# Antibody Fv variants against ribosomal protein bL17

## The starting interface

The starting design was an antibody Fv whose heavy chain (HC) and light chain (LC) lay across the strands of large ribosomal subunit protein bL17. All structures and binding effects described here were computational predictions, not measurements.

Target sequence: MRHLKSGRRLGRKTSHREAMFRNMVTSLFAHEKITTTDAKAKEIRSVAEKMITLGKRGDLHSTRIAAAFIREKSVVTKLFSTIAPRYKERAGGYTRIIKVGSRNGDAAPMSIIELVEEEFTPKASRA

Starting design: VH: QVQLVQSGAEVKKPGASVKVSCKASGYTFTDHAMNWVRQAPRQGLEWMGMIMPGSGGTRYAQKFKDRVTMTRDTSTSTVYMELSSLRSEDTAVYYCARNMVPISGGLIFDYWGQGTLVTVSS VL: DIVMTQTPLSLSVTPGQPASISCRSSESLGSEDLTAHLYWYLHKPGQPPQLLIYLVNFRASGVPDRFSGSGSGTDFTLKISRVEAEDVGVYYCMQSLRAPATFGGGTKVEIK

The predicted pose of the binder on its target:
């Protein structure tokens, strides 16, 4: 193992991080929930909600942007035909982050990020 | 001390329906999804579906979606699972199981009912 | 549906010895950056099933630390470092990544 993390400073971190985010967002739409560190869940939330916004617009330009990011064609189809229509009357808040404890080893806080289901919106948040 | 208490054993004939109840206590009933899982003799566990007690929204496994109905009564903190058009292969112990994570459709079953034996025989 | 395959089907263990149970999924349940939605339950005789391990390696409340889970992708393992008499029962893995949630066929653990 190298003493220095030189690859991190040469843009490897940016390229690896971008690939990681693409994979995570793709999985989130494929399965409608994923589990990762709380930090990563928070970072991908804005990207995922932007993708849902593209799905709500539904035009060819929006489809091309989403397809350039999302790794699987079937997931792009799901985003535009199934996921985004659920939220056409909603201006945001398409995802929820739920803490589930700390990972063994490094004690990293772990979270589920999932797509919001209107049926489970807490009534306390509306009172 | 979360408790899930189910209705008693039932014997049914093929073609009939059965309705199993699951009464919850020890937590805020509407915060946690309730699931139904069954186990046929000498077989493993099989997830049937879930209900979100706050809204009454449901999700069913494809295998059961045409025959299963899940409902709840928030005033009694009770969930019901009704299975219609019973067949002999529906003979099983039926469990209710709570999802651990509040305000989530996730599937992590932290508390289970005692089970209800349903026997379907001609 | 994702098929979950457990091995062995049964395990006879001398008290105080380790035990290891394997669970394999027909599809990947996670990756390096995505924790698998993989769970372990114990069904003791005369009791309802109980949650042991959630999300691969998190112990449920009240579960002793002799139980540990590991794995990624399609291959997962439950280990009991020192089997005790109270550990007898049938162990099940479950995935909830893709509907329907599916269980492994179970592994019966007995004391020699």
């Amino acid at each position: 193992m190298r003493h220095l993390k030189s690859g991190r400073r040469l843009g490897r971190k940016t390229s690896h991080r971008e690939a990681m985010f693409r994979n995570m967002v793709t999985s989130l739409f494929a399965h409608e929930k994923i589990t990762t560190t709380d930090a990563k869940a928070k970072e991908i939330r804005s990207v995922a909600e932007k993708m849902i916004t593209l799905g709500k617009r539904g035009d060819l330009h929006s489809t091309r942007i989403a397809a350039a990011f999302i790794r699987e064609k079937s997931v792009v189809t799901k985003l535009f035909s199934t996921i985004a229509p659920r939220y056409k009357e909603r201006a945001g808040g398409y995802t929820r982050i739920i803490k589930v404890g700390s990972r063994n080893g490094d004690a990293a806080p772990m979270s589920i990020i999932e797509l919001v289901e209107e049926e489970f919106t807490p009534k306390a948040s509306r009172a | 001390q979360v408790q899930l208490v189910q209705s008693g054993a039932e014997v049914k004939k093929p073609g009939a329906s059965v309705k199993v109840s699951c009464k919850a206590s020890g937590y805020t009933f509407t915060d946690h999804a309730m699931n139904w899982v069954r186990q046929a003799p000498r077989q493993g566990l099989e997830w049937m579906g879930m209900i979100m007690p706050g809204s009454g929204g449901t999700r069913y496994a494809q295998k059961f979606k045409d025959r299963v109905t899940m409902t709840r009564d928030t005033s009694t903190s009770t969930v019901y699972m009704e299975l219609s058009s019973l067949r002999s292969e529906d003979t099983a112990v039926y469990y209710c199981a709570r999802n651990m994570v509040p305000i989530s459709g996730g599937l992590i079953f932290d508390y289970w009912g005692q089970g209800t034996l349903v026997t379907v025989s001609s | 549906d994702i098929v979950m395959t457990q091995t062995p089907l049964s395990l006879s263990v001398t008290p105080g010895q380790p035990a290891s149970i394997s669970c394999r999924s027909s599809e990947s349940l996670g990756s390096e950056d995505l924790t698998a939605h993989l769970y372990w339950y114990l069904h003791k005789p005369g009791q309802p099933p109980q949650l042991l391990i959630y999300l691969v390696n998190f112990r449920a409340s009240g579960v002793p630390d002799r139980f540990s889970g590991s794995g990624s992708g399609t291959d997962f393992t439950l280990k009991i470092s020192r089997v005790e008499a109270e550990d007898v029962g049938v162990y099940y893995c479950m995935q909830s990544l893709r509907a329907p949630a599916t269980f492994g066929g179970g592994t019966k653990v007995e004391i020699k």

Numbering is sequential along each chain, and residues without an HC or LC label belong to the target.

In CDR-L1, LC Thr35 paired backbone to backbone with Thr35, LC Leu34 rested against Met24 and Ile34, and LC Asp33 formed a salt bridge with Lys40. CDR-L2 covered the strand around Val100. In CDR-H3, HC Val101 met Ile98 and HC Ser104 hydrogen-bonded to Glu114, while CDR-H2 reached the loop carrying Glu117 and Phe120. Each trial was compared with the parent sequence, meaning the best design up to that point.

## CDR-L1 and the heavy-chain loops

Trial 1 combined HC methionine 52 to tyrosine with LC threonine 35 to valine, histidine 37 to glutamate and asparagine 57 to serine. The predicted effect was neutral, and none was kept. LC Glu37 formed a salt bridge with Lys33, LC Val35 preserved the backbone pairing, and HC Tyr52 reached Glu118 as well as Phe120. Losses in and beside CDR-L2, including the hydrogen bond from LC Tyr54 to Val100, may have offset these gains.

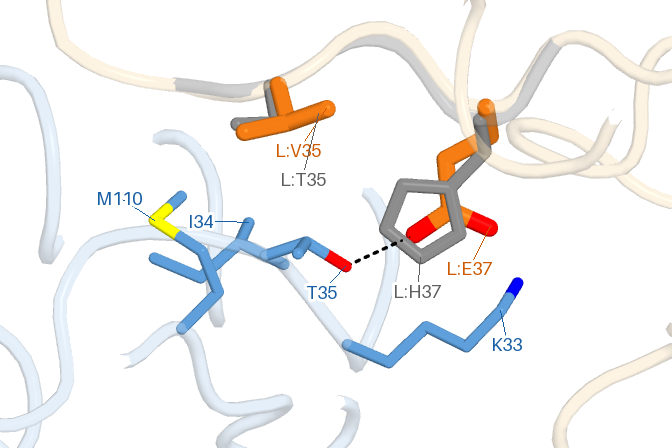
LC histidine 37 to glutamate and threonine 35 to valine near Lys33, Thr35 and Met110, with old side chains gray, new ones orange and target residues blue. Dashes in these pictures mark polar contacts in a single prediction; the text goes by what most predictions agree on, which may be fewer bonds.

Trial 2, HC glycine 105 to tyrosine, was strongly disfavored by the calculation. This CDR-H3 glycine had only grazed Glu114, Glu117 and Phe120, and the mutant could not be placed reliably on the target. The loop may have had no room for a ring, or needed the backbone freedom of glycine.

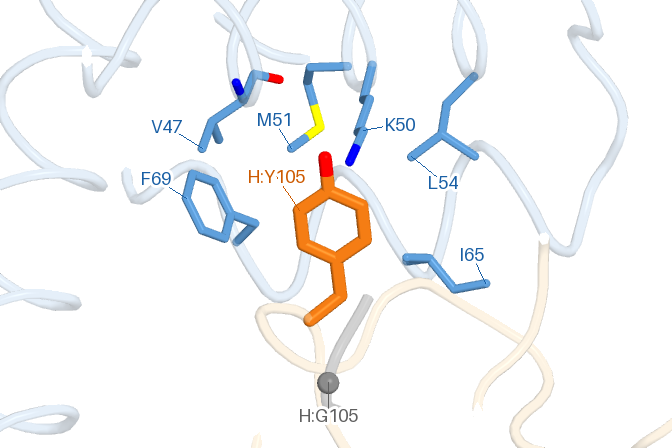
HC glycine 105 to tyrosine, with the parent overlaid on the new pose near Val47, Lys50, Met51 and Leu54.

In trial 3, HC methionine 52 to tyrosine and isoleucine 103 to glycine made the design more likely to bind, by the model. HC Tyr52 exchanged the methionine's contact with Phe120 for a hydrogen bond to Glu117. HC Gly103 lost a backbone hydrogen bond to Arg96, but HC Gly105 gained one to Glu114, perhaps because the loop could settle differently. Neither mutation was tested alone, and both entered the parent sequence.

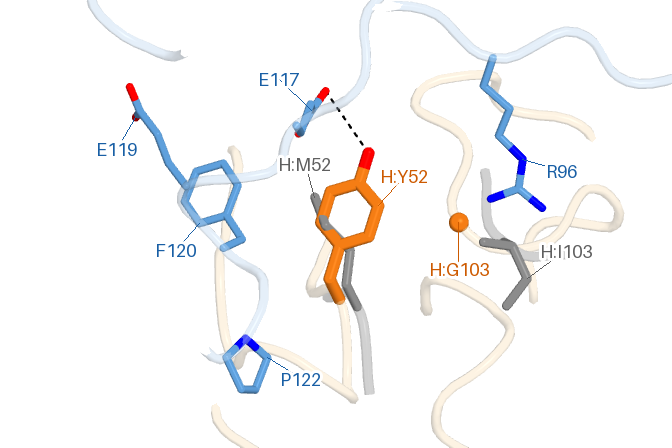
HC isoleucine 103 to glycine and methionine 52 to tyrosine, with Arg96, Glu117 and Phe120.

Trial 4 paired HC proline 102 to glutamate with LC leucine 34 to valine, and the predicted effect was strongly negative. No dependable pose emerged. The proline had made no lasting contact but may have shaped CDR-H3, while valine may have been too short to replace leucine against Met24 and Ile34.

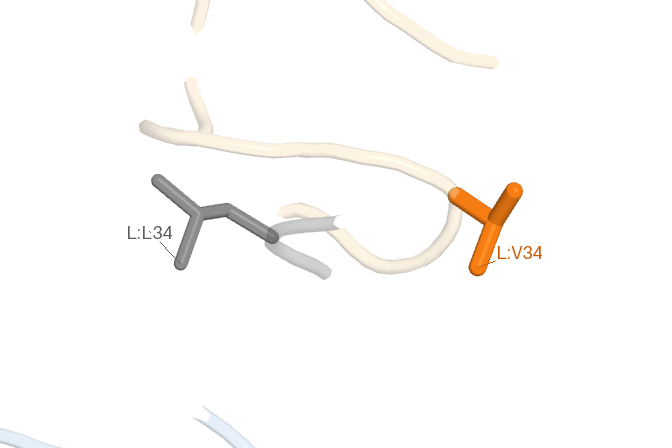
LC leucine 34 to valine, with the parent overlaid on the new pose.

Trial 5 introduced HC glycine 57 to tyrosine with LC aspartate 33 to glycine, leucine 34 to isoleucine and threonine 35 to valine. The calculation disfavored the set. LC Ile34 and LC Val35 retained their predecessors' contacts, and HC Tyr57 reached Glu119. LC Gly33 kept its backbone hydrogen bond to Thr36 but gave up Met20 and the Lys40 salt bridge, a plausible cost. The bond from HC Gly105 to Glu114 also disappeared.

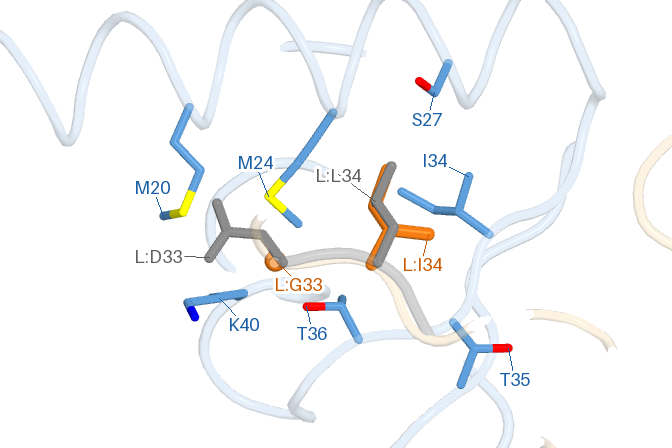
LC aspartate 33 to glycine and leucine 34 to isoleucine, with Met20, Met24, Ile34 and Lys40.

## The charged sites at Glu114, Glu117 and Lys40

In trial 6, HC serine 104 to tryptophan left the design much less likely to bind, by the model. Tryptophan still hydrogen-bonded to Glu114 and added packing against Ile98 and Ile112. However, the Fv shifted, separating HC Val101 from Ile98 and breaking the bond from HC Gly105 to Glu114. The large ring apparently fitted only at its neighbors' expense.

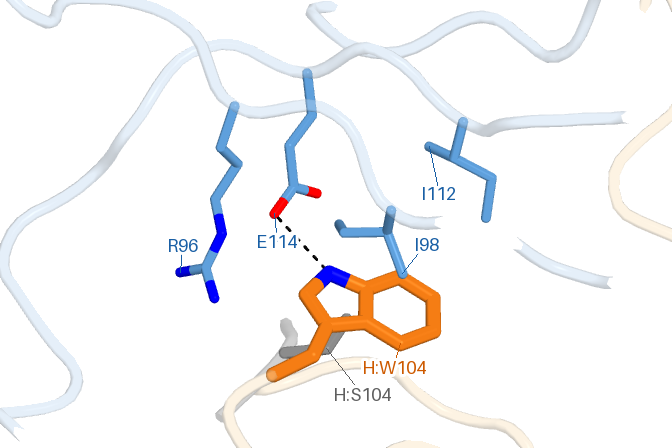
HC serine 104 to tryptophan near Ile98, Ile112 and Glu114, with the parent overlaid on the new pose.

Trial 7, HC arginine 59 to histidine, left predicted binding about the same and was not retained. In place of the salt bridge from CDR-H2 to Glu117, histidine hydrogen-bonded to that glutamate and lay against it. A polar partner therefore seemed sufficient here, even without a full positive charge.

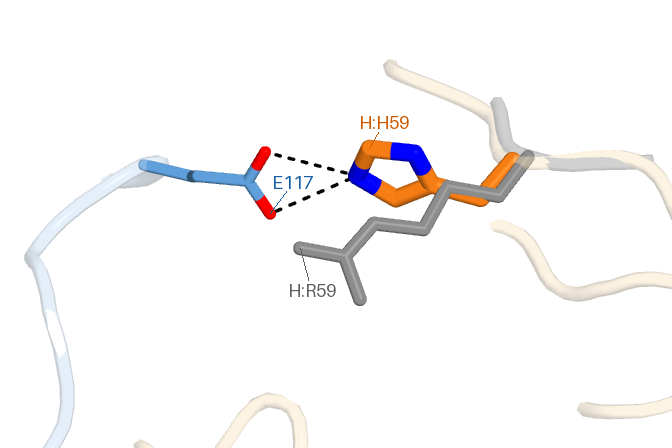
HC arginine 59 to histidine beside Glu117.

Trial 8 joined HC glycine 57 to phenylalanine with LC aspartate 33 to glycine, a pair heavily disfavored by the calculation. The complex was too uncertain for new contacts to be assigned. Removing the aspartate again took away the partner of Lys40, although the new ring in CDR-H2 could also have contributed.

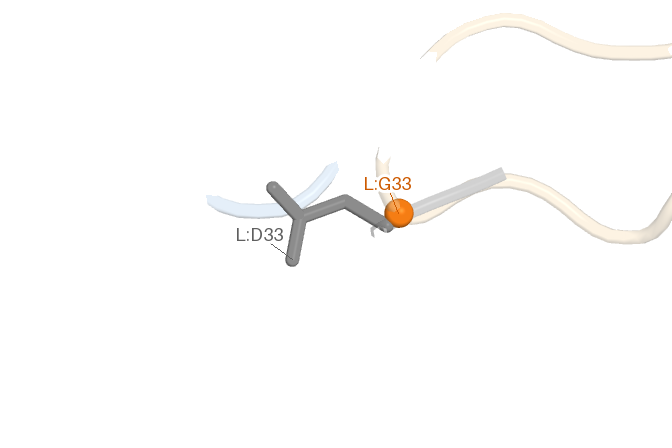
LC aspartate 33 to glycine, with the parent superimposed on the new pose.

## CDR-L3 and CDR-H3 on the target's strands

For trial 9, LC serine 96 to tryptophan, the predicted effect was positive. This CDR-L3 position kept its backbone hydrogen bond to Lys33 and now also packed against that lysine, whose long aliphatic stem suits an aromatic ring. HC Pro102 gained contact with Ile98 and LC His37 with Ile112. The added packing apparently outweighed the loss of the bond from HC Ser104 to Glu114, and LC Trp96 joined the parent sequence.

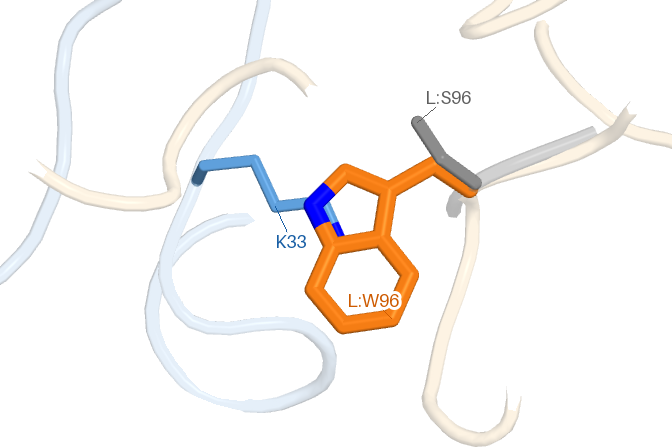
LC serine 96 to tryptophan beside Lys33.

Trial 10, HC valine 101 to tyrosine, was neither favored nor disfavored by the calculation. Tyrosine extended the valine's contact with Ile98 to Ile112, and HC Thr58 gained hydrogen bonds to Thr121 and Pro122. HC Pro102 lost Ile98, however, so packing may merely have been redistributed. The parent sequence stayed unchanged.

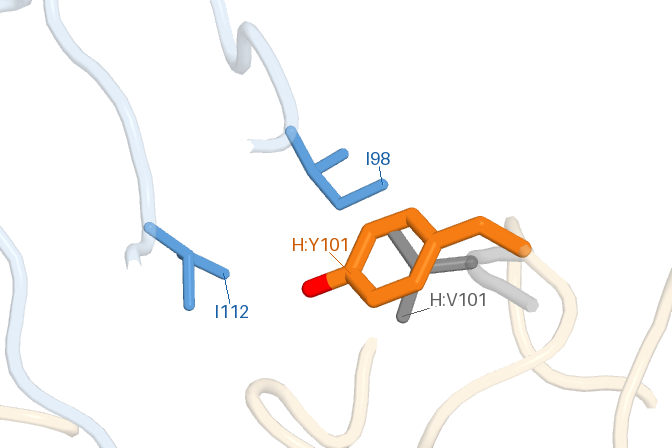
HC valine 101 to tyrosine, with Ile98 and Ile112.

Trial 11 combined HC valine 101 to tyrosine and glycine 106 to valine with LC tryptophan 96 to serine and alanine 99 to arginine. The calculation favored this variant, and all four mutations were carried forward. In a shifted pose, HC Tyr101 covered Ile98, Val100 and Ile112. HC Val106 lay against Lys33, Ile112 and Glu114, where glycine had only brushed Ile112. LC Arg99 formed a salt bridge with Glu117 from a previously unengaged position, while LC Ser96 kept only the backbone bond to Lys33. Fuller coverage of the hydrophobic strand surface and the new charge pair were plausible causes, but their shares could not be separated.

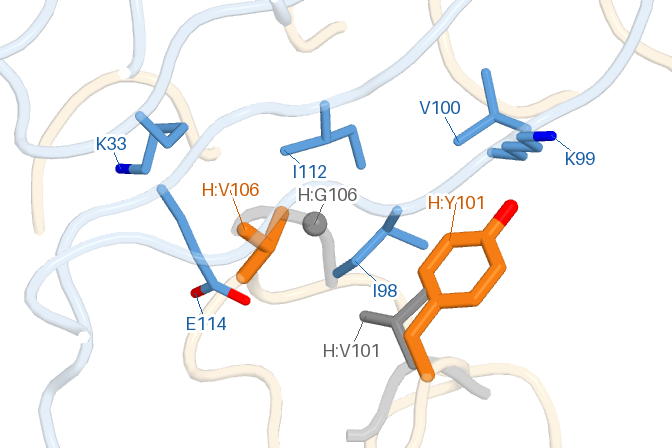
HC valine 101 to tyrosine and glycine 106 to valine, with Lys33, Ile98, Val100, Ile112 and Glu114.

## CDR-L1 beside the target's helices

In trial 12, HC proline 102 to isoleucine and LC aspartate 33 to methionine had a negative predicted effect. The proline had come to rest on Phe120, whereas isoleucine only skimmed Arg96. LC Met33 still touched Met20 and Lys40 but could not pair with the lysine's charge. Either loss could have accounted for the result.

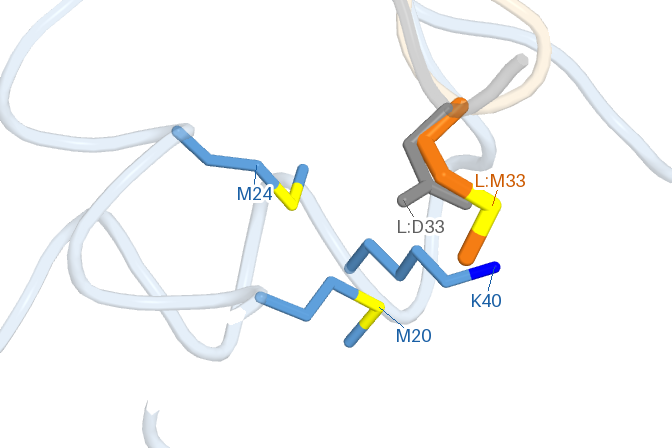
LC aspartate 33 to methionine, with Met20, Met24 and Lys40.

Trial 13 changed HC alanine 33 to proline, together with LC aspartate 33 to glycine, threonine 35 to glutamate and histidine 37 to glutamate. By the model, this design was less likely to bind. HC Pro33, like the alanine, made no persistent contact, and LC Glu35 maintained the backbone pairing. LC Glu37 held its hydrogen bond to Thr35 but lost the packing against Lys33. LC Gly33 again released Met20 and Lys40, and the added acids did not restore that salt bridge, which may explain the decline.

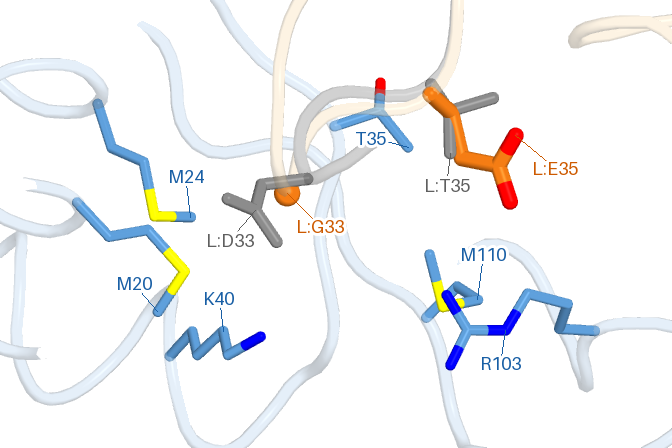
LC aspartate 33 to glycine and threonine 35 to glutamate, with Met20, Thr35, Lys40 and Met110.

## The acidic patch and the interface rim

Trial 14 combined HC arginine 59 to tyrosine and serine 104 to histidine with LC leucine 97 to aspartate and arginine 99 to lysine. The predicted effect was large and negative. HC Tyr59 abandoned the salt bridges to Glu117 and Glu118, and LC Asp97 lost contact with His31, although LC Lys99 still paired with Glu117. HC His104 kept the bond to Glu114 and pressed against Arg96 and Ile98, while HC Tyr101 lost Ile112. Both crowding and reduced charge pairing may have contributed.

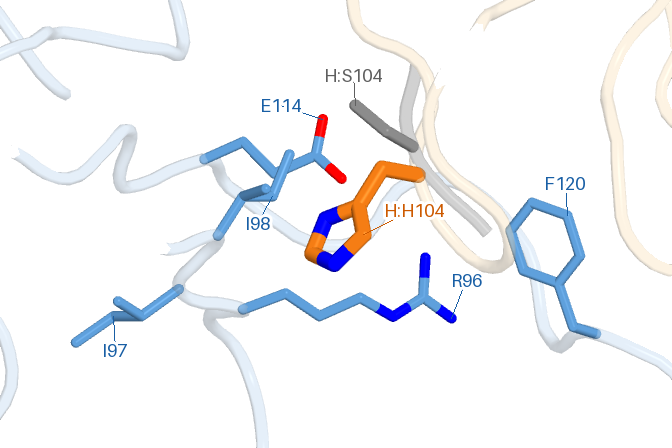
HC serine 104 to histidine, with Arg96, Ile98 and Glu114.

Trial 15 comprised HC glycine 103 to aspartate and serine 104 to arginine, with LC asparagine 57 to serine and phenylalanine 58 to tyrosine. It was strongly disfavored by the calculation. HC Asp103 retained a backbone bond to Arg96. HC Arg104 formed a salt bridge with Glu114 but brought its positive charge close to Arg96, a likely source of repulsion. In CDR-L2, LC Tyr58 gained a hydrogen bond to the Ser102 backbone while losing Val100 and Met110, and LC Ser57 made no stable contact. No single cause was isolated.

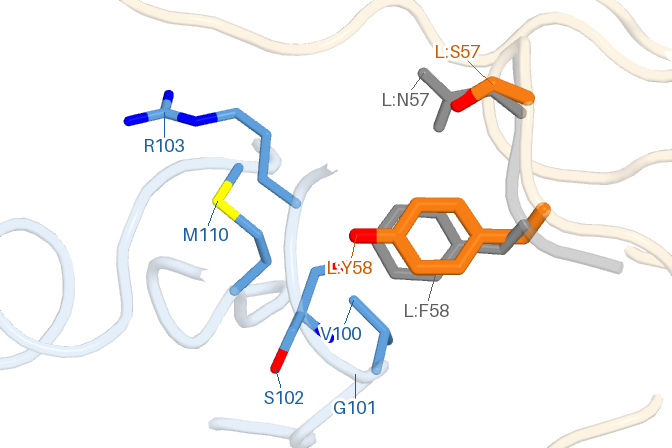
LC phenylalanine 58 to tyrosine and asparagine 57 to serine, with Val100, Gly101, Ser102 and Met110.

Trial 16, HC aspartate 31 to tryptophan, had essentially no predicted effect and was not kept. This CDR-H1 position stayed against Phe120 and traded a salt bridge with Arg126 for contact with Pro122, apparently an even exchange.

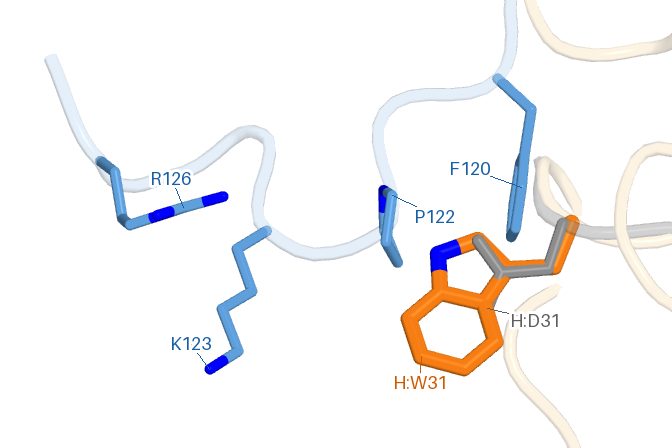
HC aspartate 31 to tryptophan, with Phe120, Pro122 and Arg126.

## The interface as a whole

The best design came from trial 11. It had a confidently modelled interface and was much more likely to bind than the starting design, by the model. It differed from the start at HC Tyr52, HC Tyr101, HC Gly103, HC Val106 and LC Arg99.

Final design: VH: QVQLVQSGAEVKKPGASVKVSCKASGYTFTDHAMNWVRQAPRQGLEWMGMIYPGSGGTRYAQKFKDRVTMTRDTSTSTVYMELSSLRSEDTAVYYCARNMYPGSGVLIFDYWGQGTLVTVSS VL: DIVMTQTPLSLSVTPGQPASISCRSSESLGSEDLTAHLYWYLHKPGQPPQLLIYLVNFRASGVPDRFSGSGSGTDFTLKISRVEAEDVGVYYCMQSLRRPATFGGGTKVEIK

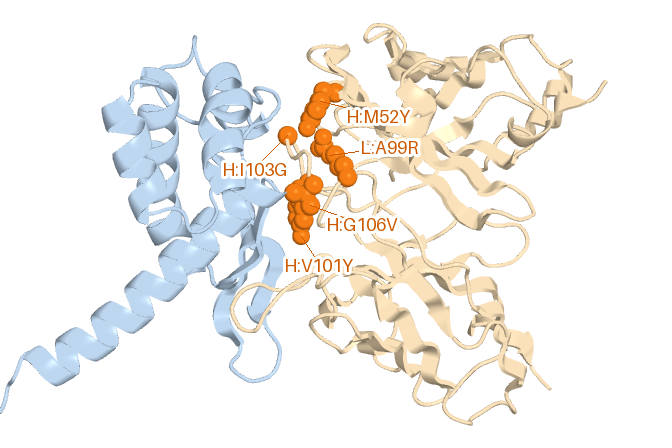
The final complex, with the target pale blue, the binder pale orange and side chains that differ from the start as orange spheres.

The predictions favored a binder that covered Ile98, Val100 and Ile112 with aromatic and aliphatic side chains, supplied together by HC Tyr101 and HC Val106. Around Glu117 and Glu118, they favored hydrogen-bond donors and positive charges, as at HC Tyr52, HC Arg59 and LC Arg99. Every favored design also retained LC Asp33 opposite Lys40, the backbone pairing at LC Thr35, and hydrophobic side chains at LC Leu34, LC Phe58 and LC Leu97.

The clearest thing to avoid was bulk at HC Ser104 or HC Gly105, where single aromatic substitutions were strongly disfavored. Replacing LC Asp33 or HC Pro102 was also consistently disfavored, though only tested alongside other mutations. Overall, the predictions favored small residues from HC Gly103 through HC Gly105, with larger side chains on either side to pack against the target's strands.